Target, an HTH marR-type domain-containing protein from Actinomycetes: MPLTARSDFAVLAALEEYGALSQADLGRRLGLDRNDVSGIVTRLQTGGHLDRQADPGDRRRNLVTINQAGRRYLEQIQRNADKAQAELLSSLDEDERRQLHALLVKVLEGHKPEPA

Starting design, a 70-residue minibinder: SKYRLRALIAAQKLADYIKNGGEGDPEVVEEALDVLRDMLESVDPDDEEGINEAVDDLAFFLRILYEELQ

The site was largely helical. The binder's first helix lay against target residues including Phe9, Ala10, Ala13, Ala14 and Leu30, and its second against His101 and Leu108. Its third ran from the target's Glu94 and Arg97, past Leu89 and Gln85, to Arg6. All structures and effects on binding described here were computed, not measured.

## Variant 1: Leu5 to Ile

Changing Leu5 to Ile in the binder's first helix was predicted to weaken binding. Leucine had rested on the target's Ala10, Ala13 and Ala14, whereas the variant could not be placed reliably. The isomers differ in where they branch, suggesting that this shallow patch was sensitive to shape. The starting design remained the running best.

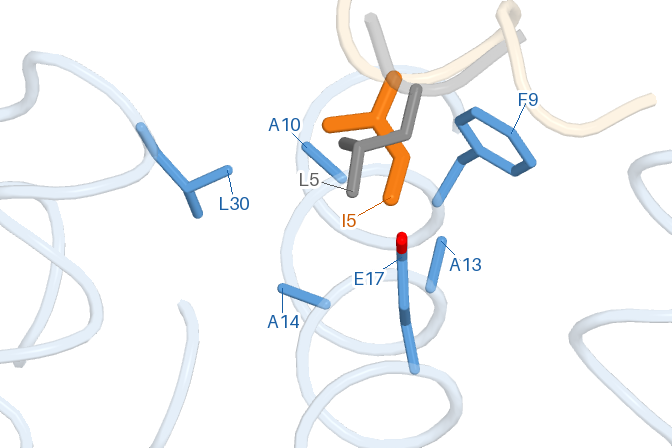
Leu5 to Ile near target Ala10, Ala13 and Ala14, with the old side chain gray, the new one orange and target residues blue. Each close-up shows one of several predicted models, with close polar atoms joined by dashes; some don't hold up in repeat predictions, and the text doesn't count them.

## Variant 2: Leu36 to Ala, Phe60 to Gln

Together, Leu36 to Ala (second helix) and Phe60 to Gln (third helix) were predicted to be tolerated. Alanine still reached the target's Leu108, and glutamine kept Gln85 but lost Met1. New packing elsewhere, of binder Leu5 on target Phe9 and binder Arg63 on target Leu88, may have compensated. Neither substitution was kept.

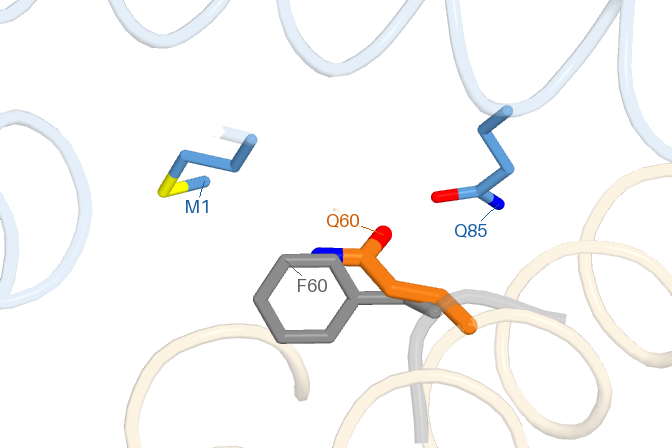
Phe60 to Gln, with target Met1 and Gln85.

## Variant 3: Ala54 to Leu

With Ala54 to Leu in the third helix, the design was expected to be a weaker binder. Alanine had only grazed the target's His101, and no dependable arrangement emerged with leucine. There may have been too little room for it, and alanine stayed.

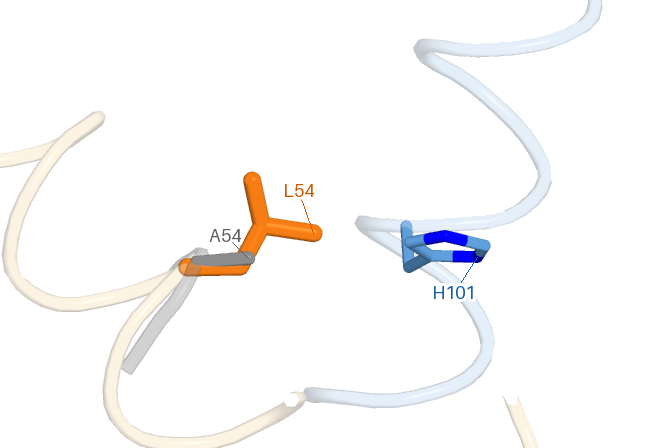
Ala54 to Leu, with target His101.

## Variant 4: Leu40 to Gln

Leu40 to Gln, in the second helix, left predicted binding about unchanged. Leucine had packed on the target's His101 and Leu108, with a backbone hydrogen bond to His101. Glutamine gave up the histidine packing but still hydrogen-bonded to it and met Leu108, apparently an even trade. It was not adopted.

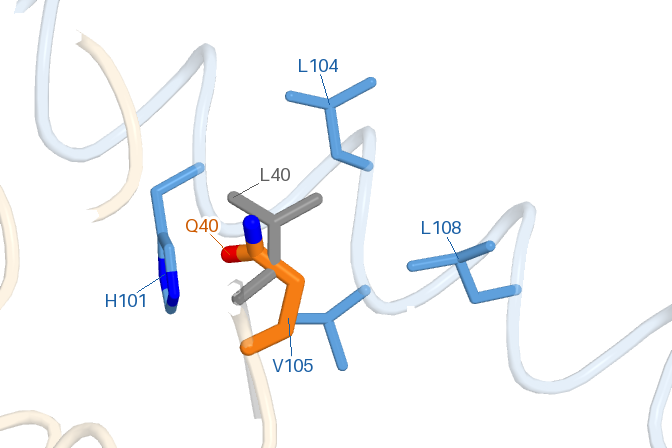
Leu40 to Gln, with target His101, Leu104, Val105 and Leu108.

## Variant 5: Pro45 to Gln

The loop substitution Pro45 to Gln was predicted to be tolerated. Proline had made only marginal contact with the target's Arg98, so little was perhaps at stake, though the variant's placement was uncertain. The running best did not change.

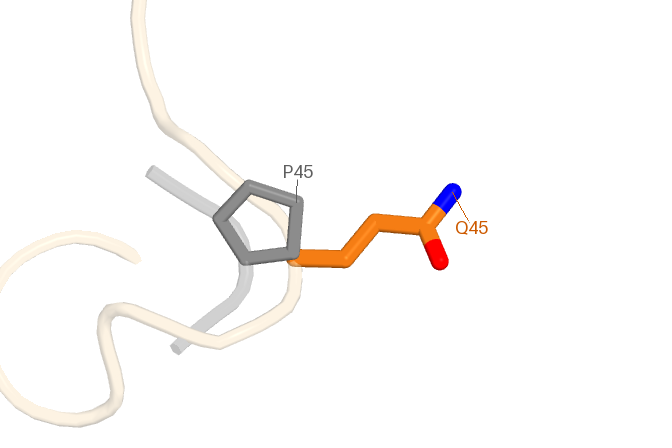
Pro45 to Gln, with no target residue close enough to be drawn.

## Variant 6: Ser42 to Gly

Ser42 to Gly, in the same loop, was predicted to strengthen binding. Neither residue touched the target consistently, so the contacts did not explain the gain. Glycine allows unusual backbone angles and might have eased the turn between the second and third helices. This became the running best.

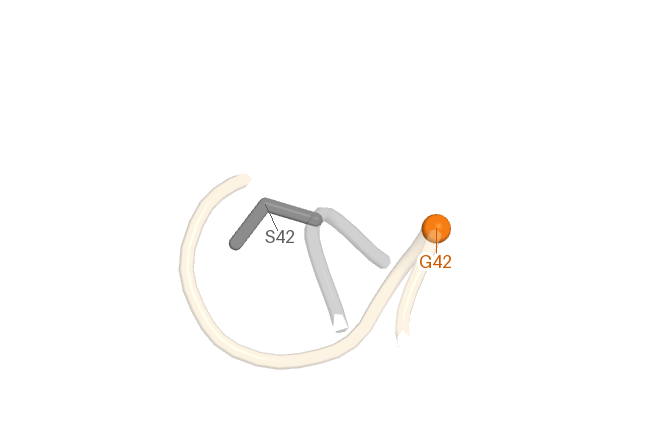
Ser42 to Gly, with no target residue near enough to show.

## Variant 7: Leu5 to Asn, Arg37 to Asn, Glu41 to Leu, Glu48 to Leu

These four substitutions were together predicted to be severely damaging, and were dropped. With no credible complex, only the earlier contacts offered clues. Leu5 had covered the target's alanine patch, Arg37 had lain against target Lys112, Glu41 had brushed target Leu108, and Glu48 had sat beside the like-charged target Glu94. A polar asparagine on the nonpolar patch was a plausible cause, but was not tested alone.

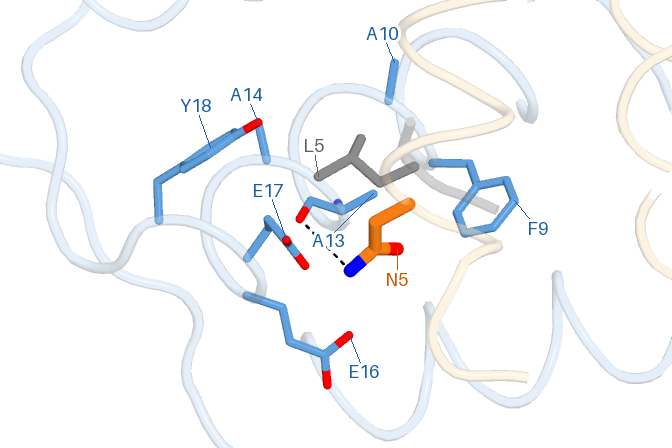
Leu5 to Asn, with target residues including Phe9, Ala10, Ala13 and Ala14.

## Variant 8: Gln12 to Arg

Gln12 to Arg, in the first helix, gave what was expected to be a stronger binder. Glutamine had scarcely reached the target's Arg6. Arginine instead hydrogen-bonded to the backbone of target Leu30 and packed on Leu32, probably helped by its long stem and hydrogen-donating tip. Elsewhere, binder Arg4, Arg63 and Glu67 gained contacts with the target's Gln78 backbone, Leu88 and Met1, respectively. Arg12 was carried forward.

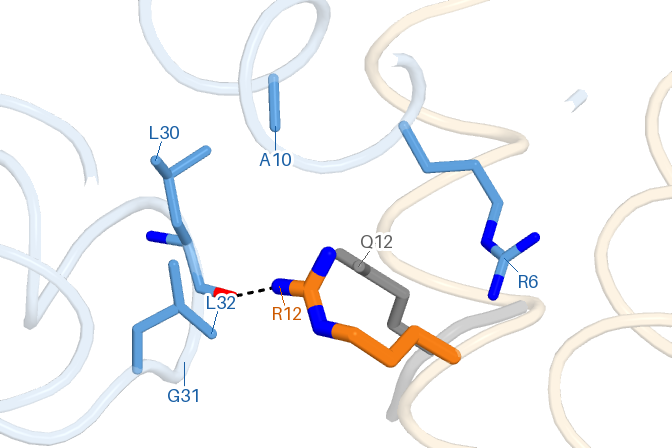
Gln12 to Arg, with target Arg6, Leu30, Gly31 and Leu32.

## Variant 9: Leu36 to Ile, Pro45 to Glu, Val55 to Trp, Glu68 to Gln

This combination was predicted to weaken binding greatly and was discarded. Its position on the target was unresolved. Previously, Leu36 had met target Leu108, Pro45 had skimmed Arg98, Val55 had packed on Leu89 and Arg97, and Glu68 had formed a salt bridge with Arg6. Tryptophan may have overfilled the space at 55, and neutral glutamine could not preserve the charge pair, but their effects were inseparable from the rest.

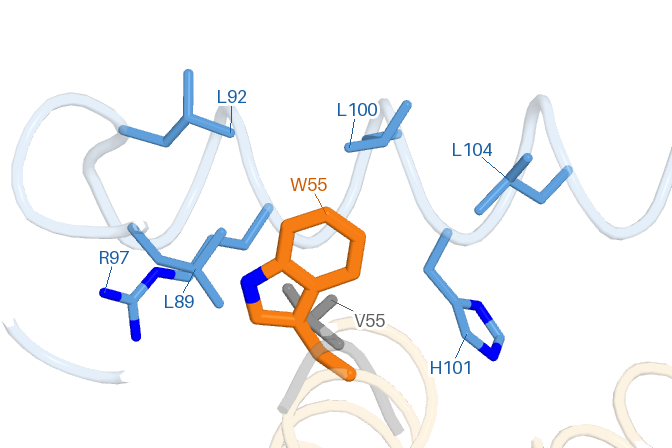
Val55 to Trp, with target residues including Leu89, Arg97, Leu100 and His101.

## Variant 10: Leu8 to Gln, Ile51 to Tyr, Glu67 to Val, Glu68 to Gln

A much weaker binder was expected from these four substitutions, and no trustworthy binding mode emerged. Leu8 had packed on the target's Arg6 and Phe9, and Ile51 on its Arg97, Arg98 and His101. Both glutamates had formed salt bridges with target Arg6, and Glu67 had also held Met1. Losing both charges while altering two packing residues could explain the result. None was retained.

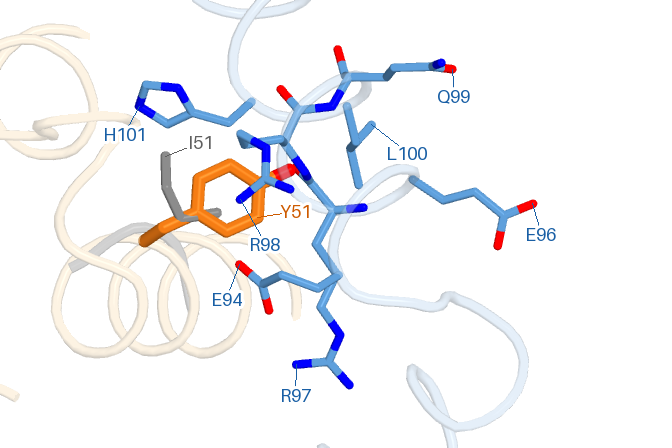
Ile51 to Tyr, with the variant laid onto the earlier design's pose near target Arg97, Arg98 and His101.

## Variant 11: Leu33 to Glu, Glu67 to Phe

Pairing Leu33 to Glu (second helix) with Glu67 to Phe (third helix) was predicted to be damaging. Position 33 stayed at the fringe, near the target's Leu108. Phe67 packed on target Arg6 but lost glutamate's salt bridge there and its contacts with Met1, including a hydrogen bond to the backbone. Binder Phe60 also left Met1. These losses seemed the likelier cause, despite a new hydrogen bond from binder Arg37 to the target's Leu108 backbone. The pair was set aside.

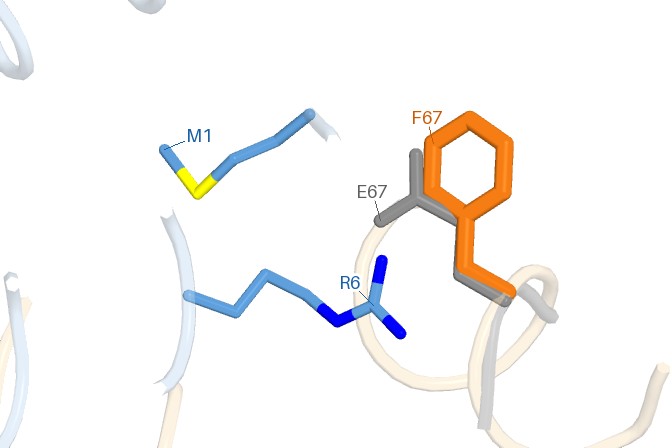
Glu67 to Phe, with target Met1 and Arg6.

## Variant 12: Arg12 to Leu

Arg12 to Leu was predicted to weaken binding sharply, and the complex could no longer be modelled with confidence. A leucine side chain cannot donate the hydrogen bond that arginine made to the target's Leu30 backbone. Nonpolar packing near target Leu32 was apparently no replacement, and arginine stayed.

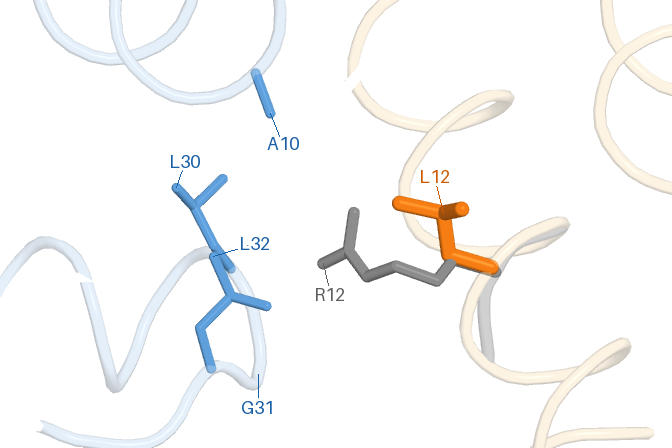
Arg12 to Leu, with target Ala10, Leu30, Gly31 and Leu32.

## Variant 13: Glu41 to Leu, Val55 to Leu

Glu41 to Leu in the loop and Val55 to Leu in the third helix were jointly predicted to be advantageous. Glu41 had hovered near the target's Leu108, Glu109 and Lys112, whereas Leu41 packed on Val105. Leu55 kept target Arg97 and exchanged Leu89 for Leu100 and His101. Binder Ala59 and Phe60 gained contacts with target Gln85, and Phe60 with Phe9, while binder Arg4, Leu40 and Asp56 lost some. Better nonpolar packing probably drove the gain, though neither leucine could be credited alone. Both entered the running best.

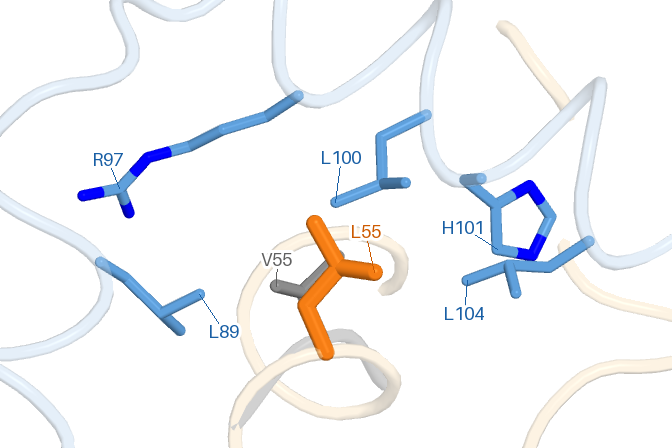
Val55 to Leu, with target Leu89, Arg97, Leu100, His101 and Leu104.

## Variant 14: Leu5 to Met, Glu48 to Asp

With Leu5 to Met and Glu48 to Asp, the design was expected to be a far weaker binder. Methionine kept the target's Ala13 and Ala14 but shifted from Ala10 to Tyr18. Aspartate lost packing on target Glu94, remained near its negative charge, and gained a salt bridge with Arg98. These modest changes did not readily explain so large a loss, although it fitted a preference for leucine at 5. Both were rejected.

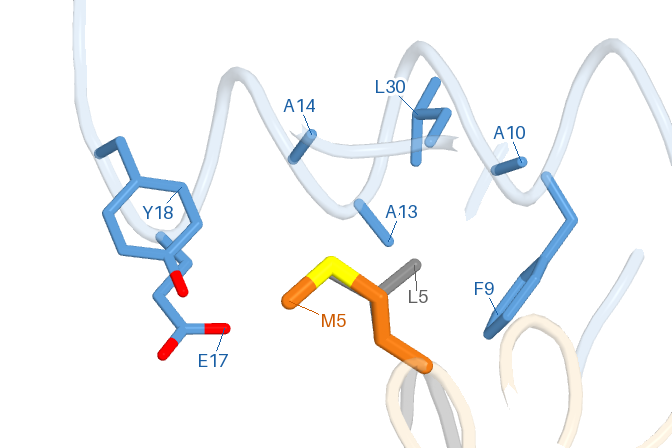
Leu5 to Met, with target residues including Ala10, Ala13, Ala14 and Tyr18.

## Variant 15: Leu36 to Tyr, Arg37 to His

The second-helix pair Leu36 to Tyr and Arg37 to His was predicted to be highly damaging. Both positions still touched the target's Leu108, but histidine lost arginine's packing on Lys112 and its hydrogen bond to the His111 backbone. Binder Ile51 and Ile64 also parted from target Arg97 and Met1, respectively, suggesting that the rings had shifted the binder. The running best stood.

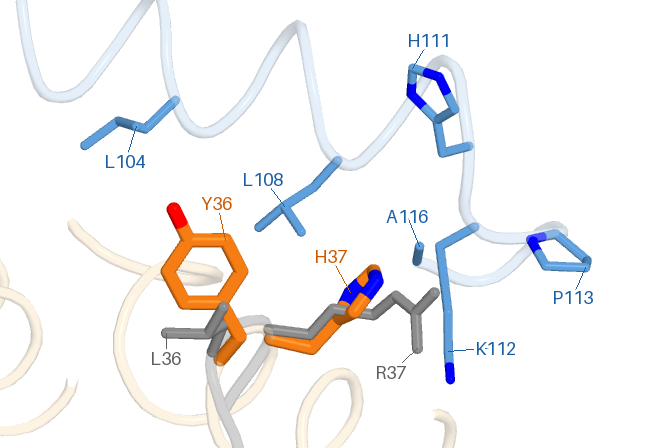
Arg37 to His and Leu36 to Tyr, with target residues including Leu108, His111 and Lys112.

## Variant 16: Arg12 to Glu, Asn52 to Gln

Binding was predicted to weaken with Arg12 to Glu and Asn52 to Gln. Glu12 formed a salt bridge with the target's Arg6 in place of the Leu30 and Leu32 contacts. In the third helix, Gln52 kept a hydrogen bond to target Arg97 but lost the one to Glu94. Binder Phe60 and Ile64 lost packing too. The new charge pair apparently did not offset these losses, and neither change was kept.

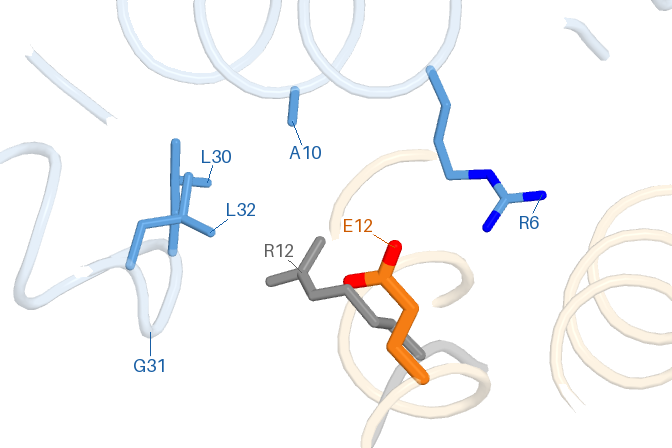
Arg12 to Glu, with target Arg6, Leu30, Gly31 and Leu32.

## Variant 17: Arg4 to Tyr

Arg4 to Tyr, in the first helix, was predicted to be damaging. Both residues packed on the target's Phe9, but tyrosine replaced the salt bridge to Asp82 with hydrogen bonds to Asp82 and Gln85. Binder Phe60 lost contacts with target Phe9 and Gln85, and Ile64 with Met1. A positive charge seemed to suit this spot better than a neutral ring, so arginine remained.

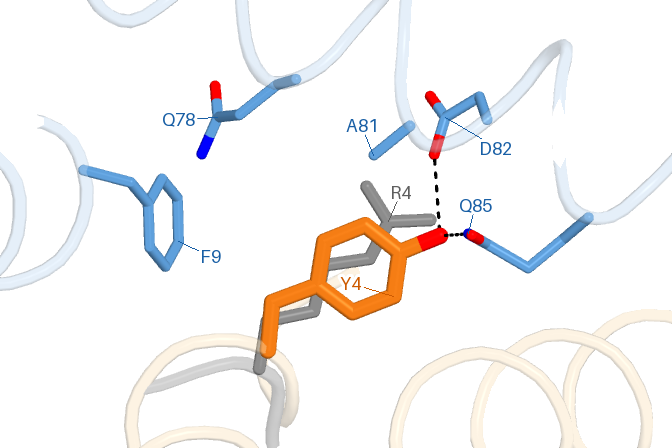
Arg4 to Tyr, with target residues including Phe9, Asp82 and Gln85.

## Variant 18: Leu8 to Tyr, Glu27 to Ser, Asp56 to Arg, Ile64 to Met

These four substitutions were together predicted to strengthen binding. Tyr8 kept the target's Arg6 and moved from Phe9 to Ala10, which binder Leu5 vacated. Arg56 still packed on target Gln85, without aspartate's hydrogen bond, and removed a negative charge near Asp82. Met64 preserved packing on target Met1 and Arg6, while position 27 had no consistent contact either way. Binder Arg12 gained a hydrogen bond to the target's Gly31 backbone, and Leu55 reached Leu89. Relief of charge repulsion may have helped, but no substitution was isolated. All four were carried forward.

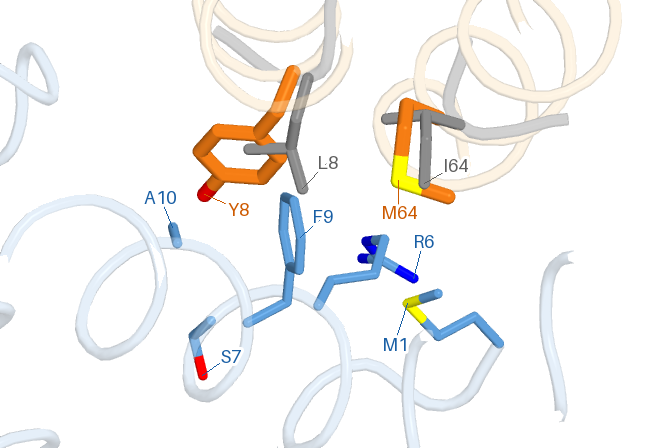
Leu8 to Tyr and Ile64 to Met, with target Met1, Arg6, Phe9 and Ala10.

## Variant 19: Leu55 to Ile

Leu55 to Ile yielded what was expected to be a weaker binder. Isoleucine kept the target's Leu89, Arg97 and Leu100 but lost His101, and binder Ile51 lost target Arg98. Like the earlier valine, isoleucine branches close to the backbone and apparently spanned this pocket less well. Leucine was retained.

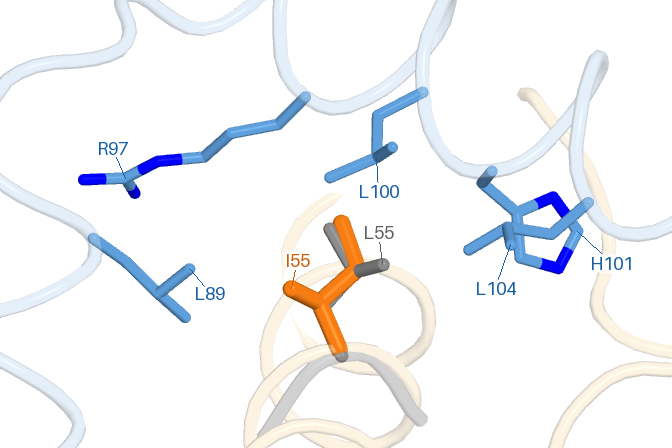
Leu55 to Ile, with target Leu89, Arg97, Leu100, His101 and Leu104.

## The best design

Variant 18 was the best overall, expected to be a much stronger binder than the start, with a confidently modelled interface. It carried Leu8 to Tyr, Gln12 to Arg, Glu27 to Ser, Glu41 to Leu, Ser42 to Gly, Val55 to Leu, Asp56 to Arg and Ile64 to Met.

Final sequence: SKYRLRAYIAARKLADYIKNGGEGDPSVVEEALDVLRDMLLGVDPDDEEGINEALRDLAFFLRMLYEELQ

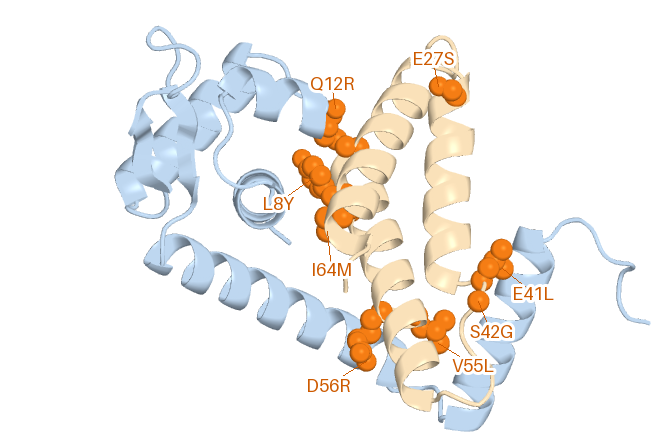
The whole final complex, with the target pale blue, the binder pale orange and side chains that differ from the start as orange spheres.

## What this target wants

The predictions favored closely fitted nonpolar side chains. Single substitutions supported leucine over isoleucine at binder position 5, on the target's Ala13 and Ala14, and at 55, among its Leu89, Arg97, Leu100 and His101. They also supported small alanine at 54 and loop glycine at 42.

Arginine was favored at binder position 4, paired with target Asp82, and at 12, donating a hydrogen bond to the target backbone around Leu30 and Gly31. Evidence from combined substitutions was less certain. It favored glutamates at 67 and 68 facing target Arg6, along with Tyr8, Arg37, Leu41, Ile51, Asn52, Arg56 and Met64 in the binder.

The predictions argued against replacing either Arg4 or Arg12, or enlarging Ala54. More tentatively, they argued against removing the charges facing target Arg6 and placing rings at binder positions 36 and 37, 51 or 55.